Designing a minibinder for the PUA domain of tRNA-guanine(15) transglycosylase

The target is the PUA domain of tRNA-guanine(15) transglycosylase from Methanobrevibacter smithii.

Target sequence: KNRVVVNKDSEPFSLEGKSVFAKFVVECDEDIRAKDEVLIVNEEDKLLAYGKALLGACEINDFQTGQAIKTRKGMK

Starting binder sequence: MSEELRRMLEGIVAEEVEGIRRLVKKSKGNSYLARHAKFQIRVLMEDVREDGLDPEKEARWLRQLRELMEEAEQ

Backbone model:
């Protein structure tokens, strides 16, 4: 339910299970808080990976440096 | 991971280290930003160790991140 949408540049890294940098996040559900489990999707809503939010939704939008999501598994 | 993807990730990591350097500078006198910078340094160090990057670049980035951590703690 908690979805984080990443851009095309992030997609291959997410599929490989690499963490998501904040600058690649296009949008995310407003209710996301740090430590929430999240789904990482592309702009076409294809599941790329899942993991744990490192930042809440407000912080993801505010920071362009650093990582937003620690990926548990990429969908390859 | 393909060699092409690895080189792209190495470029991104280089940019992120420089972004963190700017964040650490900005964090002087701001305990919230300092905590955030230290958190991001730890996270990037973990990923750099795990990403299968060029060993010489990895070693350089880990050294730089450790120095940035010390700076952020002051």

All structures and binding effects described here are computed predictions, not laboratory measurements.

What happens when V43->L is made in the binder's second helix? The variant is predicted to bind more tightly and becomes the template, the design on which further mutations are made. Valine rests against target Q67, while leucine also reaches target L54 and forms a backbone hydrogen bond to Q67. Its extra length probably fills this patch better. Elsewhere, binder M8 and L44 pick up target F13 and F21, respectively, and binder D47 loses its hydrogen bond to target S19.

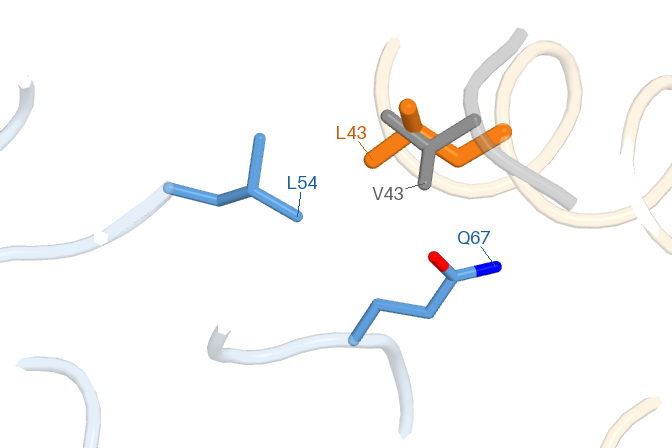
V43->L is shown with the old side chain in gray, the new one in orange, and target L54 and Q67 in blue. These views use one predicted model apiece and draw its polar contacts as dashes; only those that persist from model to model count as bonds in the text.

How does Q40->T, also in helix 2, compare with the template? It ranks lower and is dropped. Glutamine lies against target G66 and hydrogen-bonds to the backbone of target Q67, whereas threonine contacts target T65 instead, probably too short to make that bond. Binder Y32 also loses its hydrogen bond to target E59.

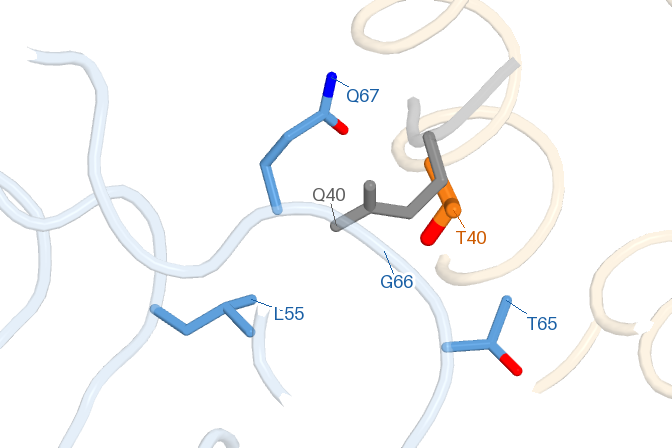
Q40->T is shown beside target T65, G66 and Q67.

What is the effect of E16->R in helix 1 together with F39->I and L44->K in helix 2? The variant comes out far behind in the prediction, and the template stays. Binder E16 normally touches target F21, forms a salt bridge with K23 and hydrogen-bonds to the G66 backbone, while binder F39 and L44 meet target L54 and F21. The variant cannot be placed reliably, so its contacts are unknown. Positive charge near target K23 may be unfavorable, but no single mutation can be blamed.

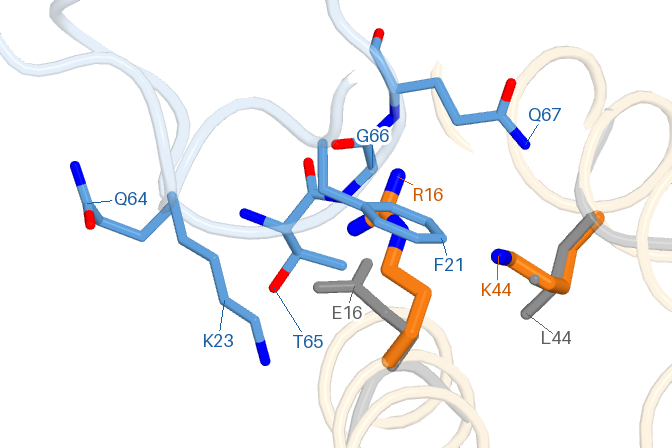
E16->R and L44->K are overlaid on the template's pose, near target F21, K23 and G66.

How do Y32->R, F39->L and L43->A fare together in helix 2? They are predicted to be deleterious and are not kept. Arginine gives up tyrosine's hydrogen bond to target E59, L39 only grazes target L54, and A43 retains just the backbone hydrogen bond to target Q67. Thinner hydrophobic cover over L54 plausibly outweighs the gains elsewhere, which include a salt bridge from binder E46 to target K70.

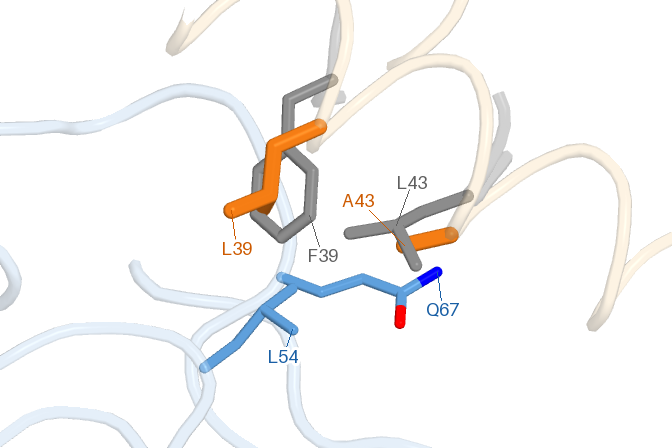
L43->A and F39->L appear with target L54 and Q67.

What does F39->V do on its own? The variant is predicted to bind much more weakly, so phenylalanine stays. The aromatic ring reaches from helix 2 to target L54, but valine finds no lasting partner on the target. This suggests that position 39 needs reach as well as hydrophobic character.

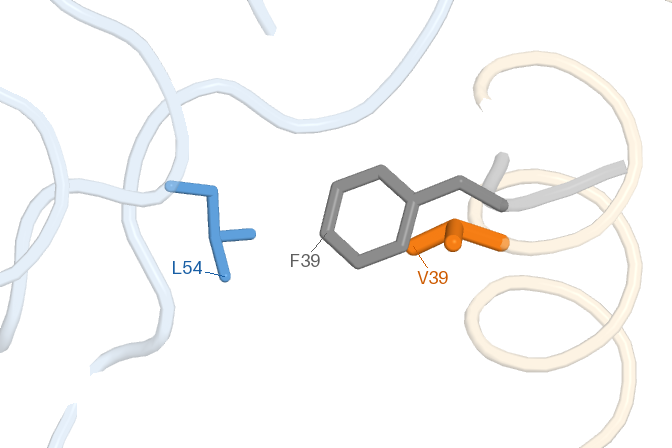
F39->V is shown next to target L54.

Where does a variant with G19->D in helix 1 and Y32->R and H36->R in helix 2 rank? It ranks far lower and is discarded. In the template, G19 brushes target T65, Y32 hydrogen-bonds to target E59, and H36 leans on target F63. No dependable binding geometry emerges for the variant. Crowding near T65 or removing the ring beside F63 could each contribute.

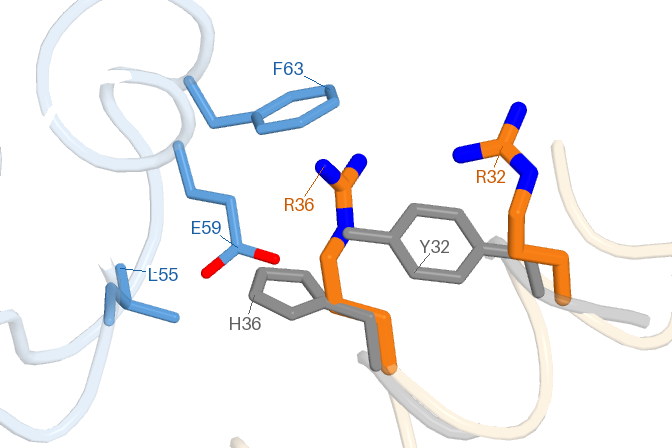
H36->R and Y32->R are drawn with target L55, E59 and F63.

What follows from D51->G in helix 2? The mutation is predicted to be strongly deleterious, leaving the template unchanged. Aspartate forms a salt bridge with target K18, which glycine cannot replace, and binder L9 also loses contact with target F13. The cost may reflect both the lack of a side chain to engage K18 and glycine's tendency to loosen helices.

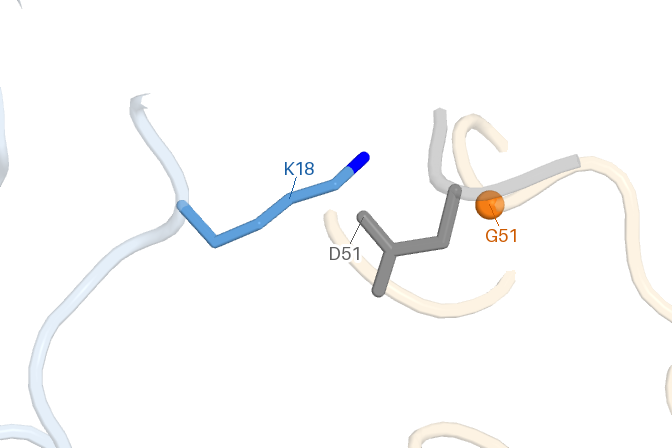
D51->G is shown beside target K18.

How does the helix 2 combination of Y32->R, H36->R and Q40->M perform? It falls far behind in the prediction and is set aside. The original residues engage target E59, F63, G66 and Q67, but the variant's placement is too uncertain to show what survives. Methionine lacks the amide that glutamine offers the Q67 backbone, which is one possible cause among these mutations.

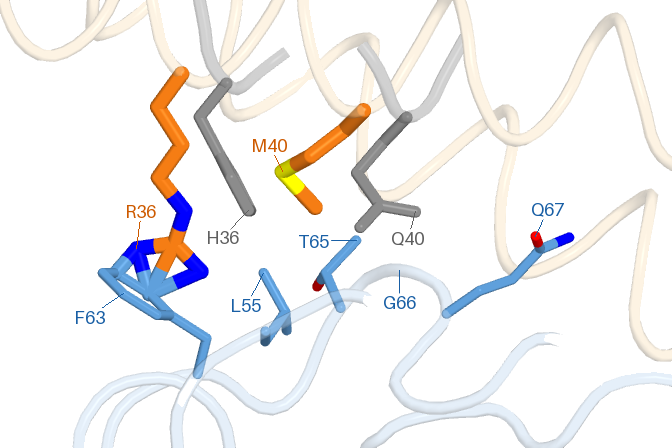
Q40->M and H36->R appear near target F63, G66 and Q67.

What comes of combining M8->E in helix 1 with Y32->R and D47->S in helix 2? The variant ranks higher and becomes the template. Glutamate only skims target F13, where methionine was seated, and arginine loses the hydrogen bond to target E59. Serine keeps aspartate's hydrogen bond to target Q67 with a smaller, uncharged side chain. These contacts do not explain the gain, though they suggest that the E59 bond is dispensable.

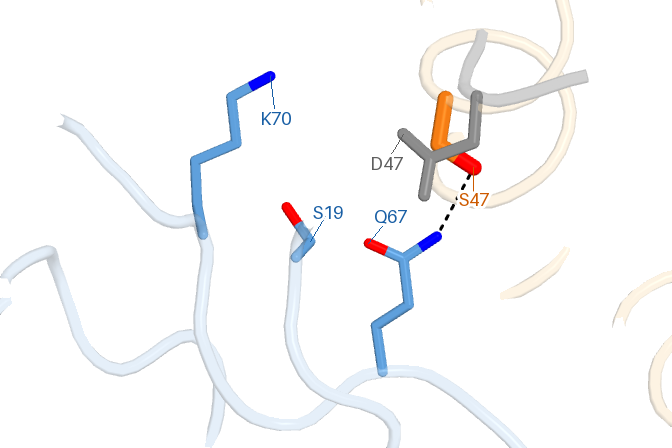
D47->S is shown with target S19, Q67 and K70.

How does L9->S in helix 1 affect the design? The variant is predicted to bind more weakly, and leucine is retained. Both residues contact target F13, so no lost partner accounts for the result. A small polar serine probably buries that aromatic ring less effectively than leucine does.

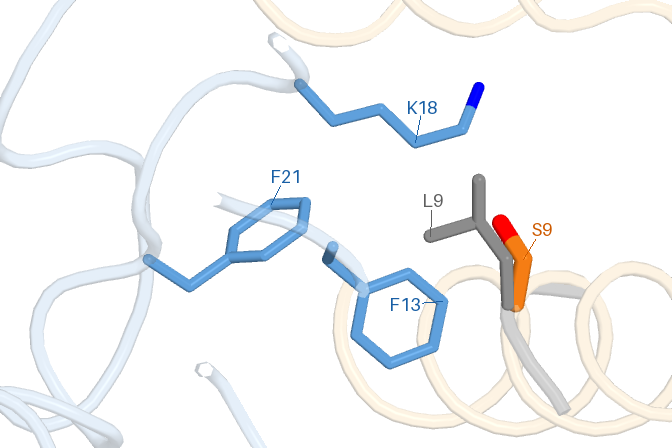
L9->S is drawn near target F13, K18 and F21.

What happens with Q40->L, L44->T and D51->Q together in helix 2? The set is predicted to be highly deleterious and is not carried forward. The template uses these positions to hydrogen-bond to the target Q67 backbone, cover target F21 and pair with target K18. The variant has no trustworthy pose. Leucine's inability to make a side-chain hydrogen bond may matter, but its effect cannot be separated from the others.

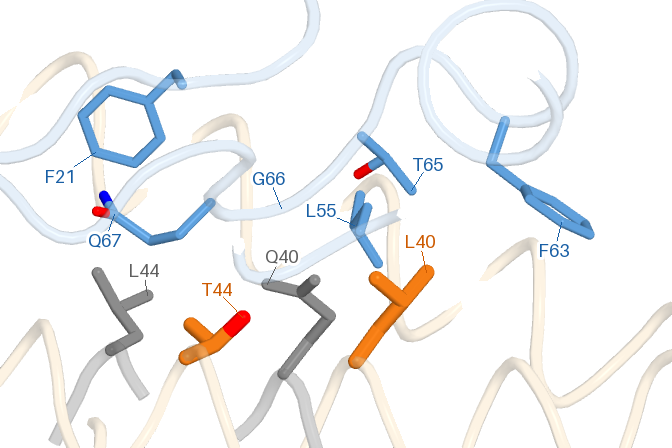
Q40->L and L44->T are shown with target F21, G66 and Q67.

How does E16->I in helix 1 fare alongside L43->Q and E46->L in helix 2? This variant ranks much lower, so the template stands. Its position on the target is unresolved, leaving only chemical inference. Isoleucine cannot reproduce glutamate's polar links to target K23 and G66, and glutamine puts a polar group where leucine meets target L54. Binder E46 has only a marginal contact with target K70 to lose.

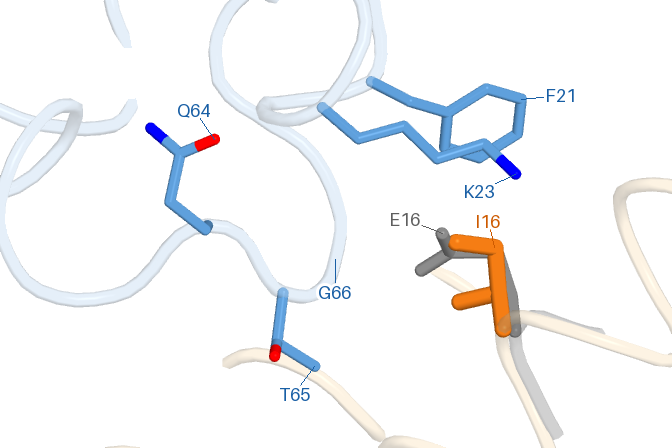
E16->I appears beside target F21, K23 and G66.

What does E46->D alone do in helix 2? It is predicted to be neutral, and the template keeps glutamate. E46 just reaches target K70, and the shorter aspartate makes no persistent contact. This peripheral position apparently contributes little.

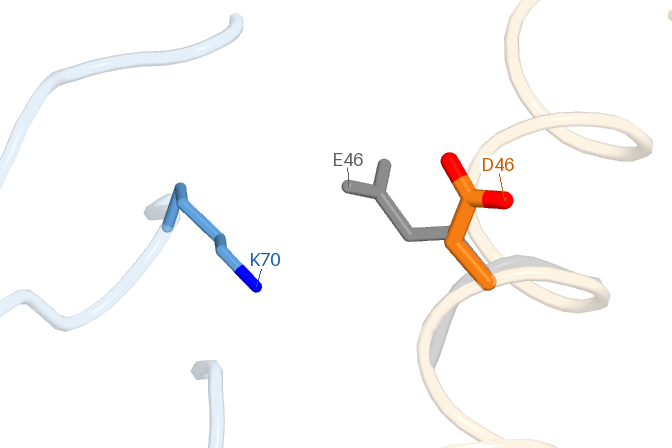
E46->D is shown near target K70.

What is the result of E16->Y in helix 1? The variant is predicted to bind far more weakly and is rejected. It cannot be positioned on the target with confidence, but here only one mutation is involved. The likely cause is replacing a carboxylate, suited to both target K23 and the G66 backbone, with a bulky neutral ring.

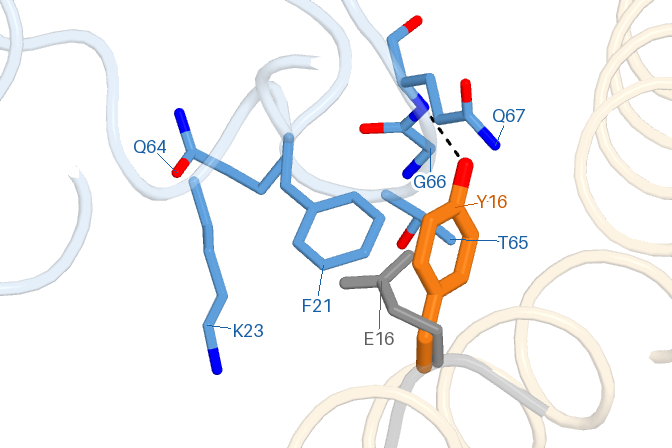
E16->Y is drawn with target F21, K23 and G66.

How does D51->W in helix 2 compare? It comes out ahead in the prediction and joins the template. The salt bridge to target K18 gives way to packing against both K18 and F21. Binder L9 also gains contact with K18, while binder L44 loses F21. Lysine has a long hydrocarbon stem, and covering it and the neighboring ring with tryptophan seems to be worth more than the charge pair.

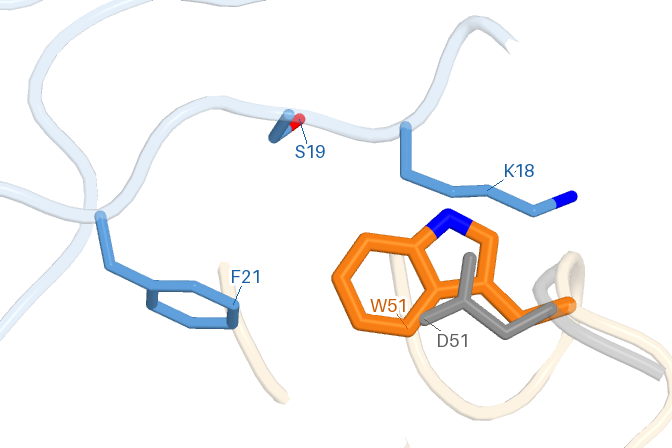
D51->W is shown with target K18, S19 and F21.

What does E16->Y do in the template that carries W51? It ranks far lower, and glutamate stays. This time the modelled tyrosine lies against target F21 and G66, but the salt bridge to target K23 and the hydrogen bond to the G66 backbone are gone. Binder L9 also shifts from target K18 to F21. Packing alone appears to be a poor substitute for those polar links.

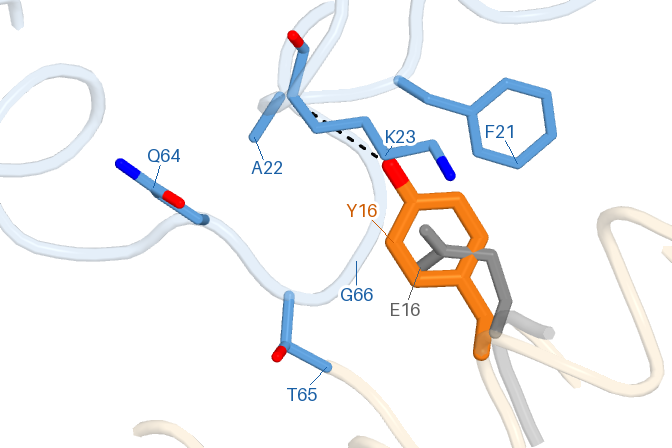
E16->Y appears among target F21, A22, K23 and G66.

What happens when I12->V in helix 1, F39->Y in helix 2 and A59->E in helix 3 are combined? The variant is predicted to bind more tightly and becomes the template. Valine keeps isoleucine's contacts with target F13, F21 and F24, and position 59 has no stable partner before or after. Phenylalanine at 39 lies against target L54 and L55, whereas tyrosine keeps L55 and hydrogen-bonds to the L54 backbone. Binder L5, E8 and W51 gain contacts with target E16, F13 and S19, respectively, while binder L43 stops packing against target Q67. The new hydroxyl is a plausible contributor, but no variant isolates it.

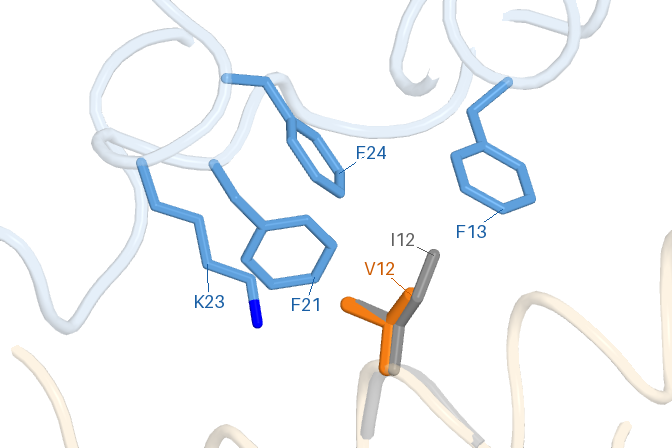
I12->V is shown with target F13, F21 and F24.

How does E16->Q in helix 1 perform with R32->Y and Q40->S in helix 2? The variant comes out behind in the prediction and is not adopted. Q16 preserves the contact with target F21 and the bond to the G66 backbone but loses the K23 salt bridge. S40 only brushes target T65 and G66 and gives up the bond to the Q67 backbone. Y32 engages target D62 and F63, where arginine merely grazed E59, and binder I20 and H36 pick up target T65. The losses at 16 and 40 may outweigh these gains.

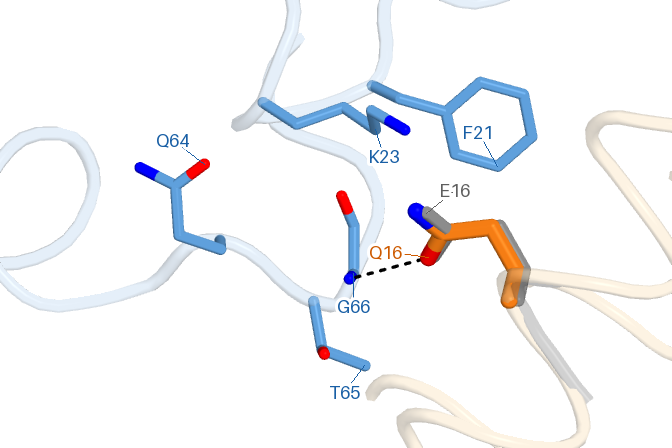
E16->Q is drawn beside target F21, K23 and G66.

What is the effect of S47->N in helix 2? It is predicted to be strongly deleterious, so serine remains. Both residues hydrogen-bond to target Q67, but contacts fail elsewhere along the helix. Binder H36 leaves target L55, Y39 loses its bond to the target L54 backbone, and E50 loses its salt bridge with target K70. The larger amide may nudge the helix out of position.

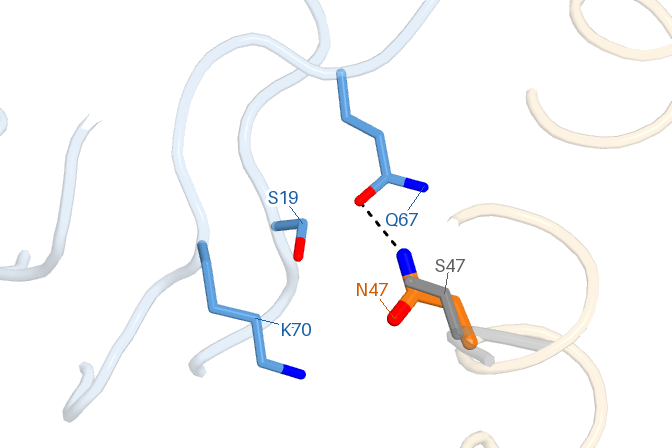
S47->N is shown with target S19, Q67 and K70.

The best design overall carries M8->E, I12->V, Y32->R, F39->Y, V43->L, D47->S, D51->W and A59->E, and it is predicted to bind much more tightly than the starting binder.

Final binder sequence: MSEELRRELEGVVAEEVEGIRRLVKKSKGNSRLARHAKYQIRLLMESVREWGLDPEKEERWLRQLRELMEEAEQ

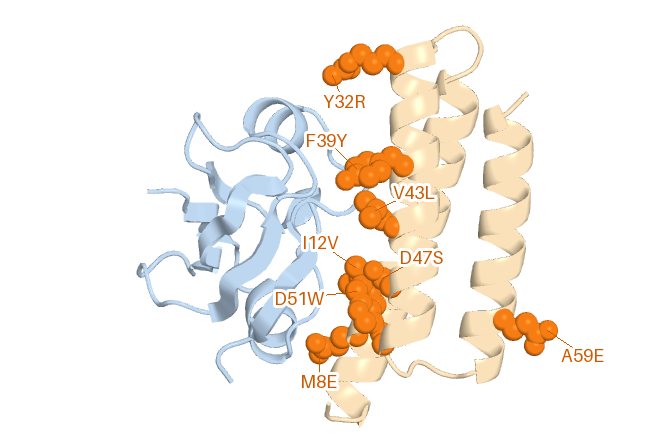
The whole final complex has the target in pale blue and the binder in pale orange, with side chains that differ from the start as orange spheres.

Against this target, the predictions favor a binder whose first helix covers the aromatic patch of target F13, F21 and F24 with hydrophobic side chains, such as leucine at 5 and 9 and valine or isoleucine at 12. They strongly favor glutamate at binder position 16, where it joins binder E15 in pairing with target K23 and also bonds to the target G66 backbone.

Along helix 2, they favor an aromatic ring at 39 and leucine at 43 for the patch at target L54 and L55, glutamine at 40 to reach the target Q67 backbone, a small serine at 47, and tryptophan at 51 over target K18 and F21. Binder H36 and E50 also hold contacts, though neither is tested alone, while positions 32, 46 and 59 appear more tolerant. The changes to avoid, according to the predictions, are removing the negative charge at 16, putting short side chains at 9, 39 or 40, and placing asparagine at 47 or glycine at 51.